# Fitting a nanobody to a charged helix on an EthD domain

An arginine stands on a helix of our target, with glutamates about a turn away on either side. Its side chain offers both a positive tip and a long stem to pack against. The target is an EthD domain-containing protein from Pseudomonadota, possibly a single domain of it, and the binder is a 119-residue nanobody.

Target sequence: MLKMTMLVRRLPSLDHDEFDRYWREAHGPLVTRLALPLRIRRYVQTTVDAGDPVQDALRQARGTLAVDFDGLGELWWDSLDDYRAVRSTPEGLAAVAEVTADERRFVDLSRSCLWFGIERPMIG

Starting nanobody: QVQLVESGGGLVQAGGTLKLSCAASGSIDDDFFKAWYRQAPGKQRELVASINPDGNTDYADSVKGRFTISKDNAENTLYLRMNSLKPEDTAVYYCKAFQIDEGGIIRYWGQGTQVTVSS

The predicted pose of the binder on its target:
């Protein structure tokens, strides 16, 4: 399966609670409603809990950088060909336009990044 | 433009009940995300309870089962019913409403109402 991961930073005008509520309660349902014309097989939102003391202790013990993003969006398609096929129909094009317009309402695209990846299952 | 005004705060003994109200002075439609926050002395403001446009609610773990958020769209009012109050619930309570559209965020805060829970 093809996986796309997006590292998400919120618009500077939003606080974290506003970002989290809009992403979960407005954007999430929109993507879900349009999953068929978008050919999306799975969609996962992961938010960052920046205040967790267990997480802070782990970061210090491992010597990793502090997290400076707000979450990850993960989406799956059956293949790259299925991803491309979305743009071959009027319904798919309209769905892409609607989701990307909504994304601009809460995501700072200039400070976010996305990539295609191949999963290599090691456990499970 | 729009003002949010909280009422119903005050002094109450532990175990008591209060009902906070937040009246809007202008047009706030069903598309607004609404919430109650609180700020205790020397602490950061924290989300207490939220209600989204479709009526789904969420609560901080510290108040779950004791507090209930609700809205009355006809009266343009947001409520927080607080049961089984504890001294740790002592704070200034604020209501908030926000909407995000293609023009950006529209956000309103109330002035706050004091809740004091005595032991």
């Amino acid at each position: 399966m093809l996986k796309m991961t997006m590292l998400v930073r919120r618009l500077p005008s939003l606080d974290h609670d506003e970002f989290d509520r809009y992403w979960r309660e407005a954007h999430g349902p929109l993507v879900t409603r349009l999953a068929l014309p978008l050919r999306i097989r799975r969609y996962v939102q992961t938010t960052v809990d920046a205040g967790d003391p267990v997480q802070d202790a782990l970061r210090q013990a491992r010597g990793t950088l502090a997290v400076d993003f707000d979450g990850l969006g993960e989406l799956w398609w059956d293949s790259l060909d299925d991803y491309r096929a979305v743009r071959s129909t009027p319904e798919g094009l309209a769905a892409v336009a609607e989701v990307t317009a909504d994304e601009r309402r809460f995501v700072d695209l200039s400070r976010s990044c996305l990539w295609f990846g191949i999963e290599r299952p090691m456990i499970g | 433009q729009v003002q949010l005004v909280e009422s119903g705060g005050g002094l109450v003994q532990a175990g008591g009940t209060l009902k906070l109200s937040c009246a809007a002075s202008g047009s706030i439609d069903d598309d607004f995300f609404k919430a109650w926050y609180r700020q205790a002395p020397g602490k950061q403001r924290e989300l207490v309870a939220s209600i989204n446009p479709d009526g789904n609610t969420d609560y901080a773990d510290s108040v779950k089962g004791r507090f209930t958020i609700s809205k009355d769209n006809a009266e343009n009012t947001l409520y927080l019913r607080m049961n089984s109050l504890k001294p740790e619930d002592t704070a200034v309570y604020y209501c908030k409403a926000f909407q995000i559209d293609e023009g950006g965020i529209i956000r309103y805060w109330g002035q706050g109402t004091q809740v004091t829970v005595s032991s």

Every structure and binding effect here comes from computation, not measurement. Numbering runs sequentially along each chain, without an antibody scheme.

In the starting model, the nanobody's CDR1 and CDR2 loops gather around that arginine, the target's Arg21, while CDR3 covers the target's Leu14, Glu18 and Arg105. Each trial edits the best nanobody so far, called the template, and is compared with it.

## Trial 1

Problem: What happens with methionine in place of Phe33, asparagine in place of Ser50, leucine in place of Asn56 and alanine in place of Arg107?

Solution: Computed binding goes down sharply, and the variant has no reliable pose. In the template, Phe33 and Ser50 rest against the target's Arg21, Asn56 grazes its Glu25, and Arg107 holds its Glu18 and Ser13 backbone. With four edits, none can be singled out.

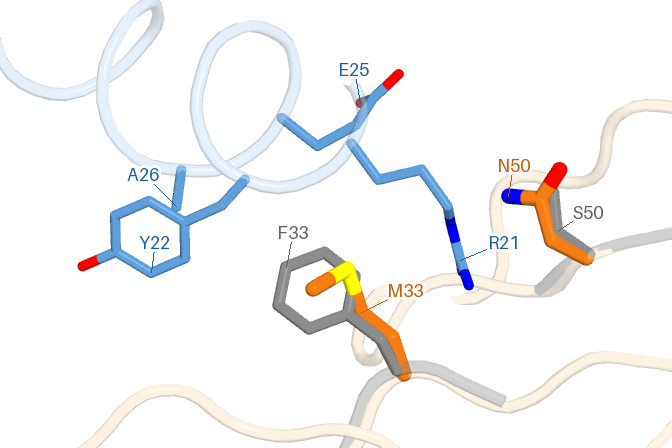
Methionine 33 and asparagine 50 laid onto the template's pose near the target's Arg21 and Tyr22, with old side chains gray, new ones orange and target residues blue. In every panel, a dashed line is a polar contact in that particular model; only those that persist from model to model count as bonds in the text.

## Trial 2

Problem: How does the nanobody fare with tryptophan in place of Ser50 and tyrosine in place of Arg107?

Solution: Computed binding goes down steeply, leaving no trustworthy pose. Tryptophan may crowd the space beside the target's Arg21, and tyrosine lacks the charge for a salt bridge to its Glu18. Either could be responsible.

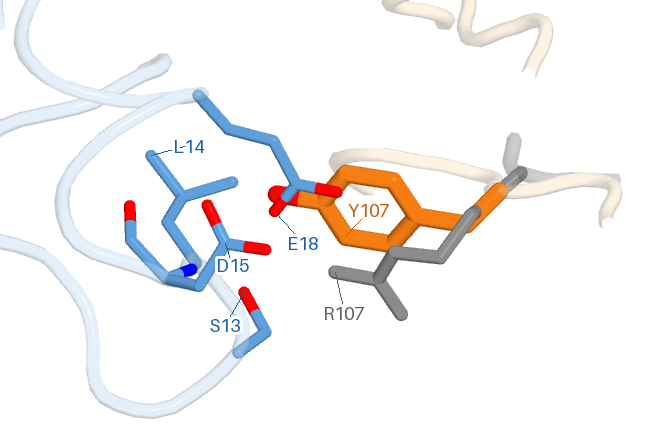
Tyrosine in place of Arg107, laid onto the template's pose near the target's Ser13 and Glu18.

## Trial 3

Problem: What does aspartate in place of Ser50 do?

Solution: Computed binding goes up, and this becomes the template. Both residues, in CDR2, pack against the target's Arg21, so the contacts alone do not explain the gain. A small, negative side chain plausibly suits the positive neighbor.

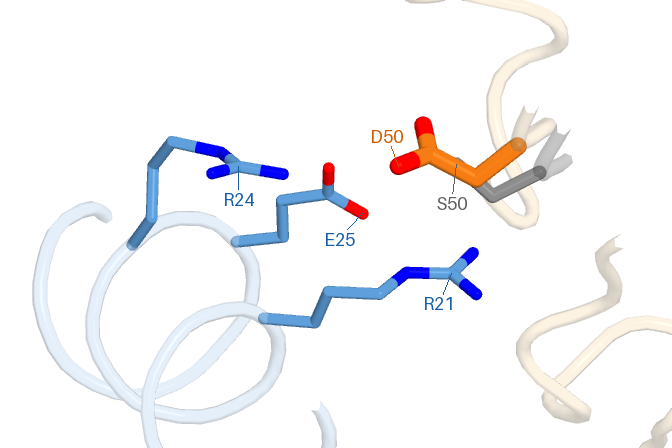
Aspartate in place of Ser50, with the target's Arg21, Arg24 and Glu25.

## Trial 4

Problem: What comes of asparagine in place of Phe33, tyrosine in place of Ala35, asparagine in place of Lys96 and glutamine in place of Glu102?

Solution: Computed binding goes far down, and no convincing pose emerges. The edits remove a ring lying on the target's Arg21, Tyr22 and Glu25, and add bulk where Ala35 skims Arg21. They also remove the charges that pair Lys96 with the target's Asp15 and Glu18, and Glu102 with its Arg105. These effects cannot be separated.

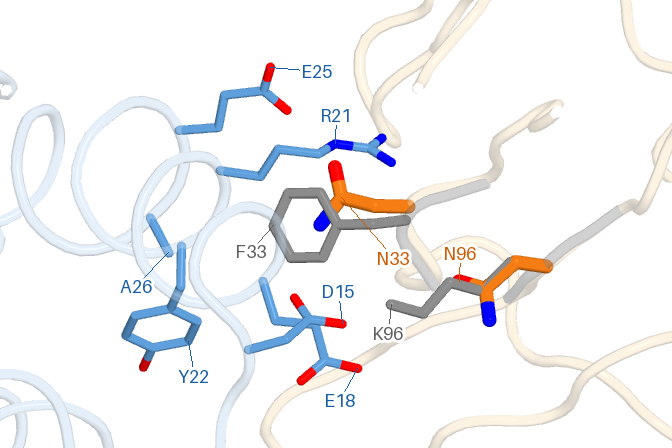
Asparagines in place of Phe33 and Lys96, laid onto the template's pose near the target's Asp15, Glu18, Arg21 and Tyr22.

## Trial 5

Problem: What about tyrosine in place of Ile100, in CDR3?

Solution: Down goes computed binding, by a wide margin. Isoleucine packs among the target's Leu14, Tyr22 and Arg105. Tyrosine keeps the first two and hydrogen-bonds to the target's Glu18 backbone, but leaves Arg105. Elsewhere, the nanobody's Phe33 parts from Tyr22, and its Lys34 and Ile51 lose backbone hydrogen bonds to Arg21. The larger ring seems to shift the whole fit.

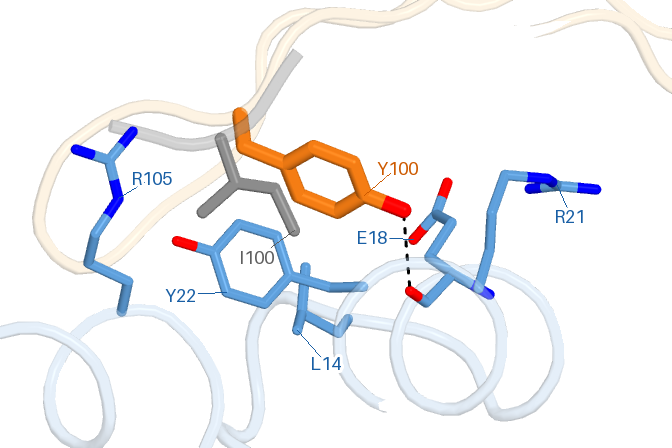
Tyrosine in place of Ile100, among the target's Leu14, Glu18, Tyr22 and Arg105.

## Trial 6

Problem: What is the effect of arginine in place of Lys34 and lysine in place of Arg107?

Solution: Although both charges are conserved, computed binding goes down. Lys107 still pairs with the target's Glu18 but misses the Ser13 backbone, perhaps because it lacks arginine's broad, forked tip. Positions 34 and 51 lose their backbone hydrogen bonds to the target's Arg21, while the nanobody's Asn56 gains one. Either edit may contribute.

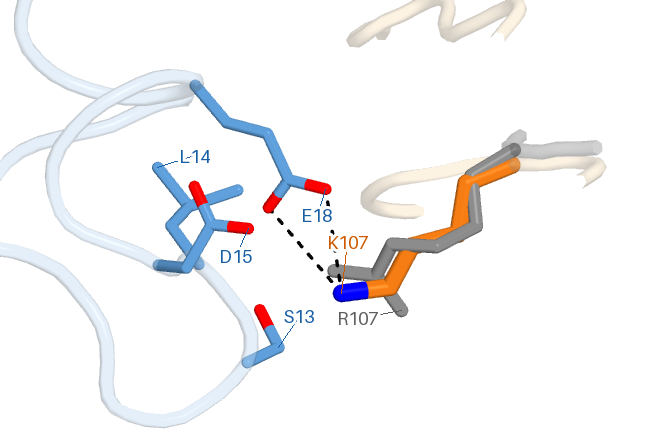
Lysine in place of Arg107, near the target's Ser13 and Glu18.

## Trial 7

Problem: How does tyrosine in place of Asn52, in CDR2, work out?

Solution: Computed binding goes down. Asparagine packs against the target's Glu25. Tyrosine does too, and adds hydrogen bonds to its Arg21 and Arg24. However, the nanobody's Lys34 and Ile51 lose their backbone bonds to Arg21, and its Asp54 approaches the like-charged Glu25. The rearrangement apparently costs more than the new contacts repay.

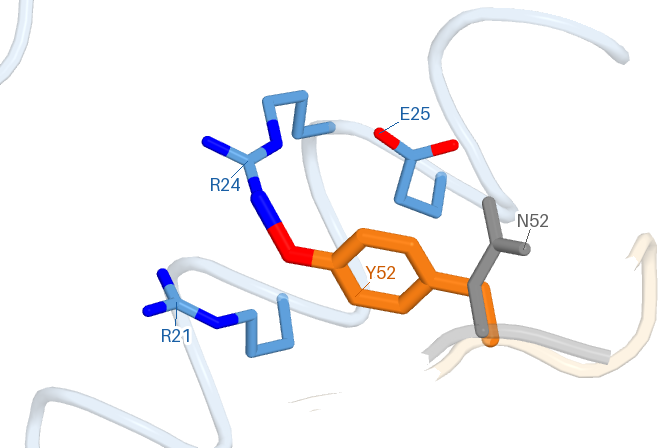
Tyrosine in place of Asn52, with the target's Arg21, Arg24 and Glu25.

## Trial 8

Problem: What follows from tryptophan in place of Phe33, lysine in place of Gln99, glycine in place of Asp101 and leucine in place of Ile105?

Solution: Computed binding goes up, and all four edits enter the template. Trp33 keeps phenylalanine's packing, extends it to the target's Ala26 and hydrogen-bonds to its Glu25, something phenylalanine's ring cannot do. The other three positions show unchanged contacts, so tryptophan is the likeliest contributor, though it is not tested alone.

Meanwhile, the target's Arg21 gains a salt bridge with the nanobody's Asp58 and loses touch with Phe98 and the backbones of Lys34 and Ile51. Those backbone bonds therefore look dispensable.

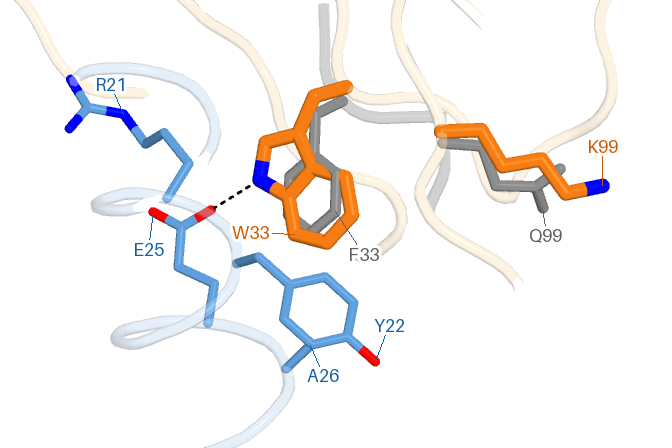
Tryptophan in place of Phe33 and lysine in place of Gln99, with the target's Arg21, Tyr22, Glu25 and Ala26.

## Trial 9

Problem: What does serine in place of Asn56 change?

Solution: It sends computed binding down. Neither residue holds the target steadily, so the effect is probably indirect, perhaps through the shape of CDR2. The nanobody's Trp33 loses its packing on the target's Tyr22 and its hydrogen bond to Glu25. The nanobody's Asp54 also replaces Asp50 as a like charge near that glutamate.

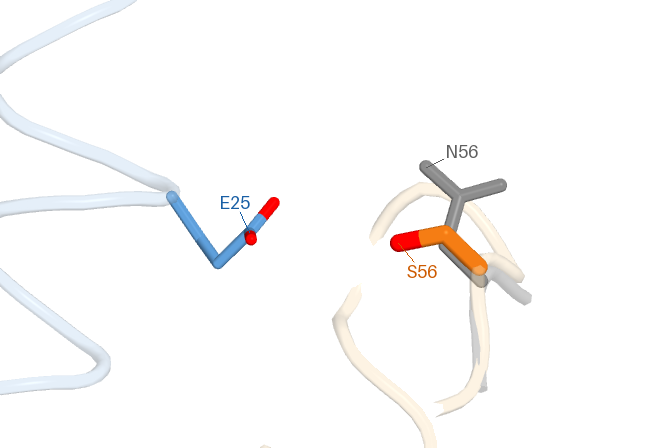
Serine in place of Asn56, with the target's Glu25.

## Trial 10

Problem: What happens with glutamate in place of Arg107?

Solution: Computed binding goes down heavily, with no dependable pose. Glutamate cannot donate arginine's hydrogen bond to the target's Ser13 backbone, and it would face the target's Glu18 with a like charge. As a single edit, this is good evidence that the position matters.

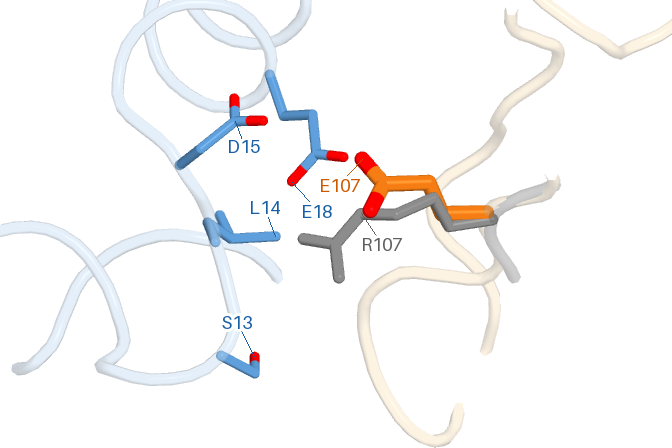
Glutamate in place of Arg107, laid onto the template's pose near the target's Ser13, Asp15 and Glu18.

## Trial 11

Problem: What results from valine in place of Phe98 and aspartate in place of Gly101?

Solution: The pair takes computed binding down. Valine still packs against the target's Glu18, and position 101 still only brushes its Arg105. Farther off, the nanobody's Leu105 picks up the target's Ser13, but Trp33 lets go of the target's Tyr22 and Glu25. One or both edits may disturb how CDR1 sits.

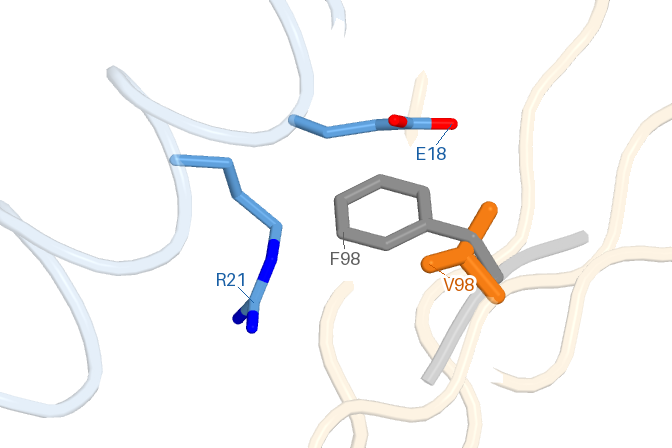
Valine in place of Phe98, with the target's Glu18 and Arg21.

## Trial 12

Problem: How do glycine in place of Asn52, leucine in place of Glu102, methionine in place of Leu105 and leucine in place of Arg107 fare together?

Solution: Computed binding goes a long way down, and the pose becomes uncertain. Glycine has no side chain to hydrogen-bond with the target's Glu25, and Leu107 has no charge for its Glu18. Both are plausible causes, though the other two edits cannot be cleared.

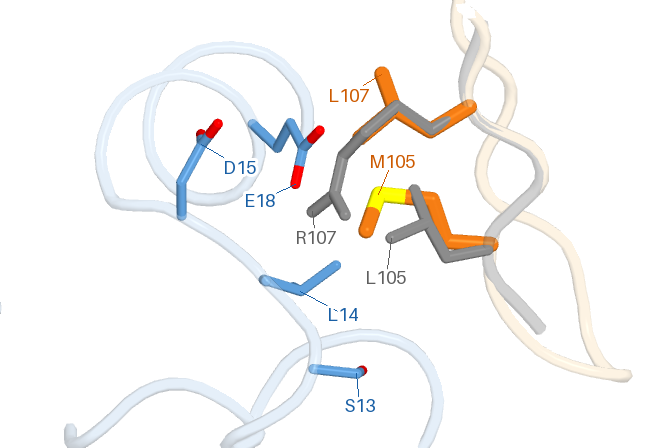
Methionine in place of Leu105 and leucine in place of Arg107, laid onto the template's pose near the target's Ser13, Leu14 and Glu18.

## Trial 13

Problem: What about tryptophan in place of Asp58 and proline in place of Glu102?

Solution: Computed binding goes up, and the template takes both edits. Position 58 trades salt bridges with the target's Arg21 and Arg24 for packing on Arg21, while proline settles against the target's Arg105, which glutamate was only grazing. The nanobody's Asp50 also no longer sits close to the target's Glu25. Covering arginines may be worth more here than exposed charge pairs, though neither edit can claim the gain alone.

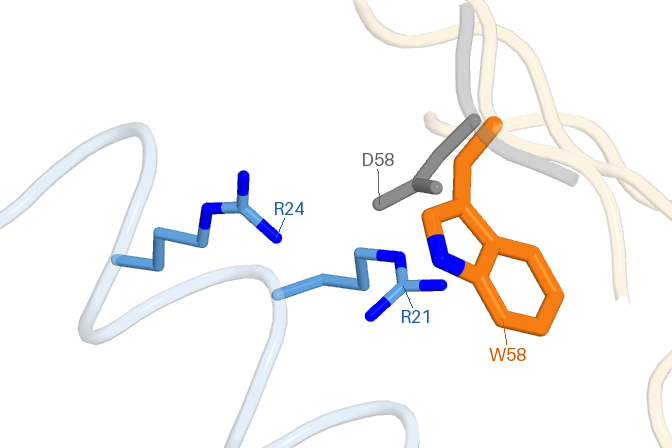
Tryptophan in place of Asp58, with the target's Arg21 and Arg24.

## Trial 14

Problem: What does arginine in place of Asp50 do?

Solution: Computed binding goes down sharply. In this template, aspartate forms a salt bridge with the target's Arg21. Arginine finds the target's Asp17 instead, but puts a positive charge beside Arg21, and the nanobody's Tyr37 stops packing on Asp17. Repulsion is a likely cause, consistent with aspartate's earlier advantage over serine.

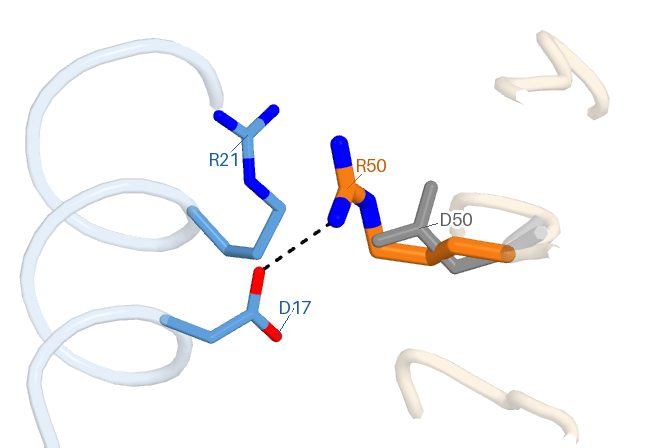
Arginine in place of Asp50, with the target's Asp17 and Arg21.

## Trial 15

Problem: What is the effect of valine in place of Phe98 on its own?

Solution: Computed binding goes down steeply. Valine keeps the contact with the target's Glu18, yet Trp33 loses its hold on the target's Ala26 and its hydrogen bond to Glu25, and Tyr37 stops packing on the target's Asp17. Trp33 also slipped in trial 11, suggesting that the phenylalanine ring supports the surrounding interface.

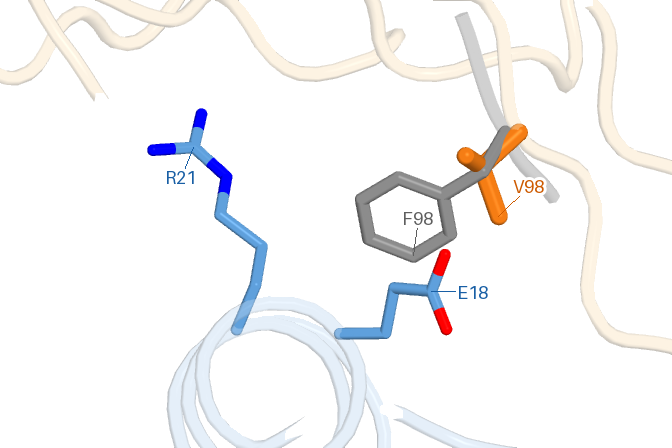
Valine in place of Phe98, beside the target's Glu18 and Arg21.

## What this target wants

The best design is the template from trial 13, which combines the edits of trials 3, 8 and 13. Its computed binding is far above that of the starting nanobody, and its interface is modelled with confidence.

Final nanobody: QVQLVESGGGLVQAGGTLKLSCAASGSIDDDFWKAWYRQAPGKQRELVADINPDGNTWYADSVKGRFTISKDNAENTLYLRMNSLKPEDTAVYYCKAFKIGPGGLIRYWGQGTQVTVSS

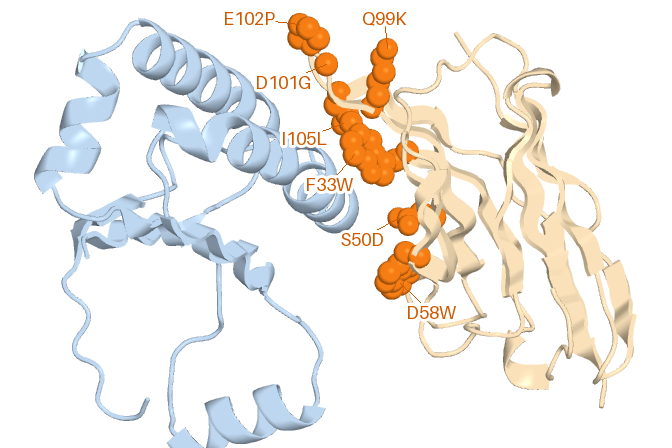
The final complex, with the target pale blue, the nanobody pale orange and side chains that differ from the start as orange spheres.

The predictions favor surrounding the target's Arg21 with a small acid, Asp50, and aromatic rings, Trp33 and Trp58, although each tryptophan arrived alongside other edits. The target's Glu25 takes hydrogen bonds from the nanobody's Trp33 and Asn52, and its Asp17 meets the framework residues Tyr37 and Leu47.

In CDR3, they favor positive side chains facing the target's acids: Lys96 for Asp15 and Glu18, and Arg107 for Glu18 and the Ser13 backbone. Compact nonpolar residues complete the fit, with the nanobody's Ile100 and Leu105 on the target's Leu14, and Ile100 and Pro102 on its Arg105.

The changes to avoid, according to the predictions, are a positive charge at nanobody position 50, a negative one at 107, tyrosine at 52 or 100, valine at 98 and serine at 56. Several of these keep or add local contacts while loosening others, so judge each edit across the whole interface.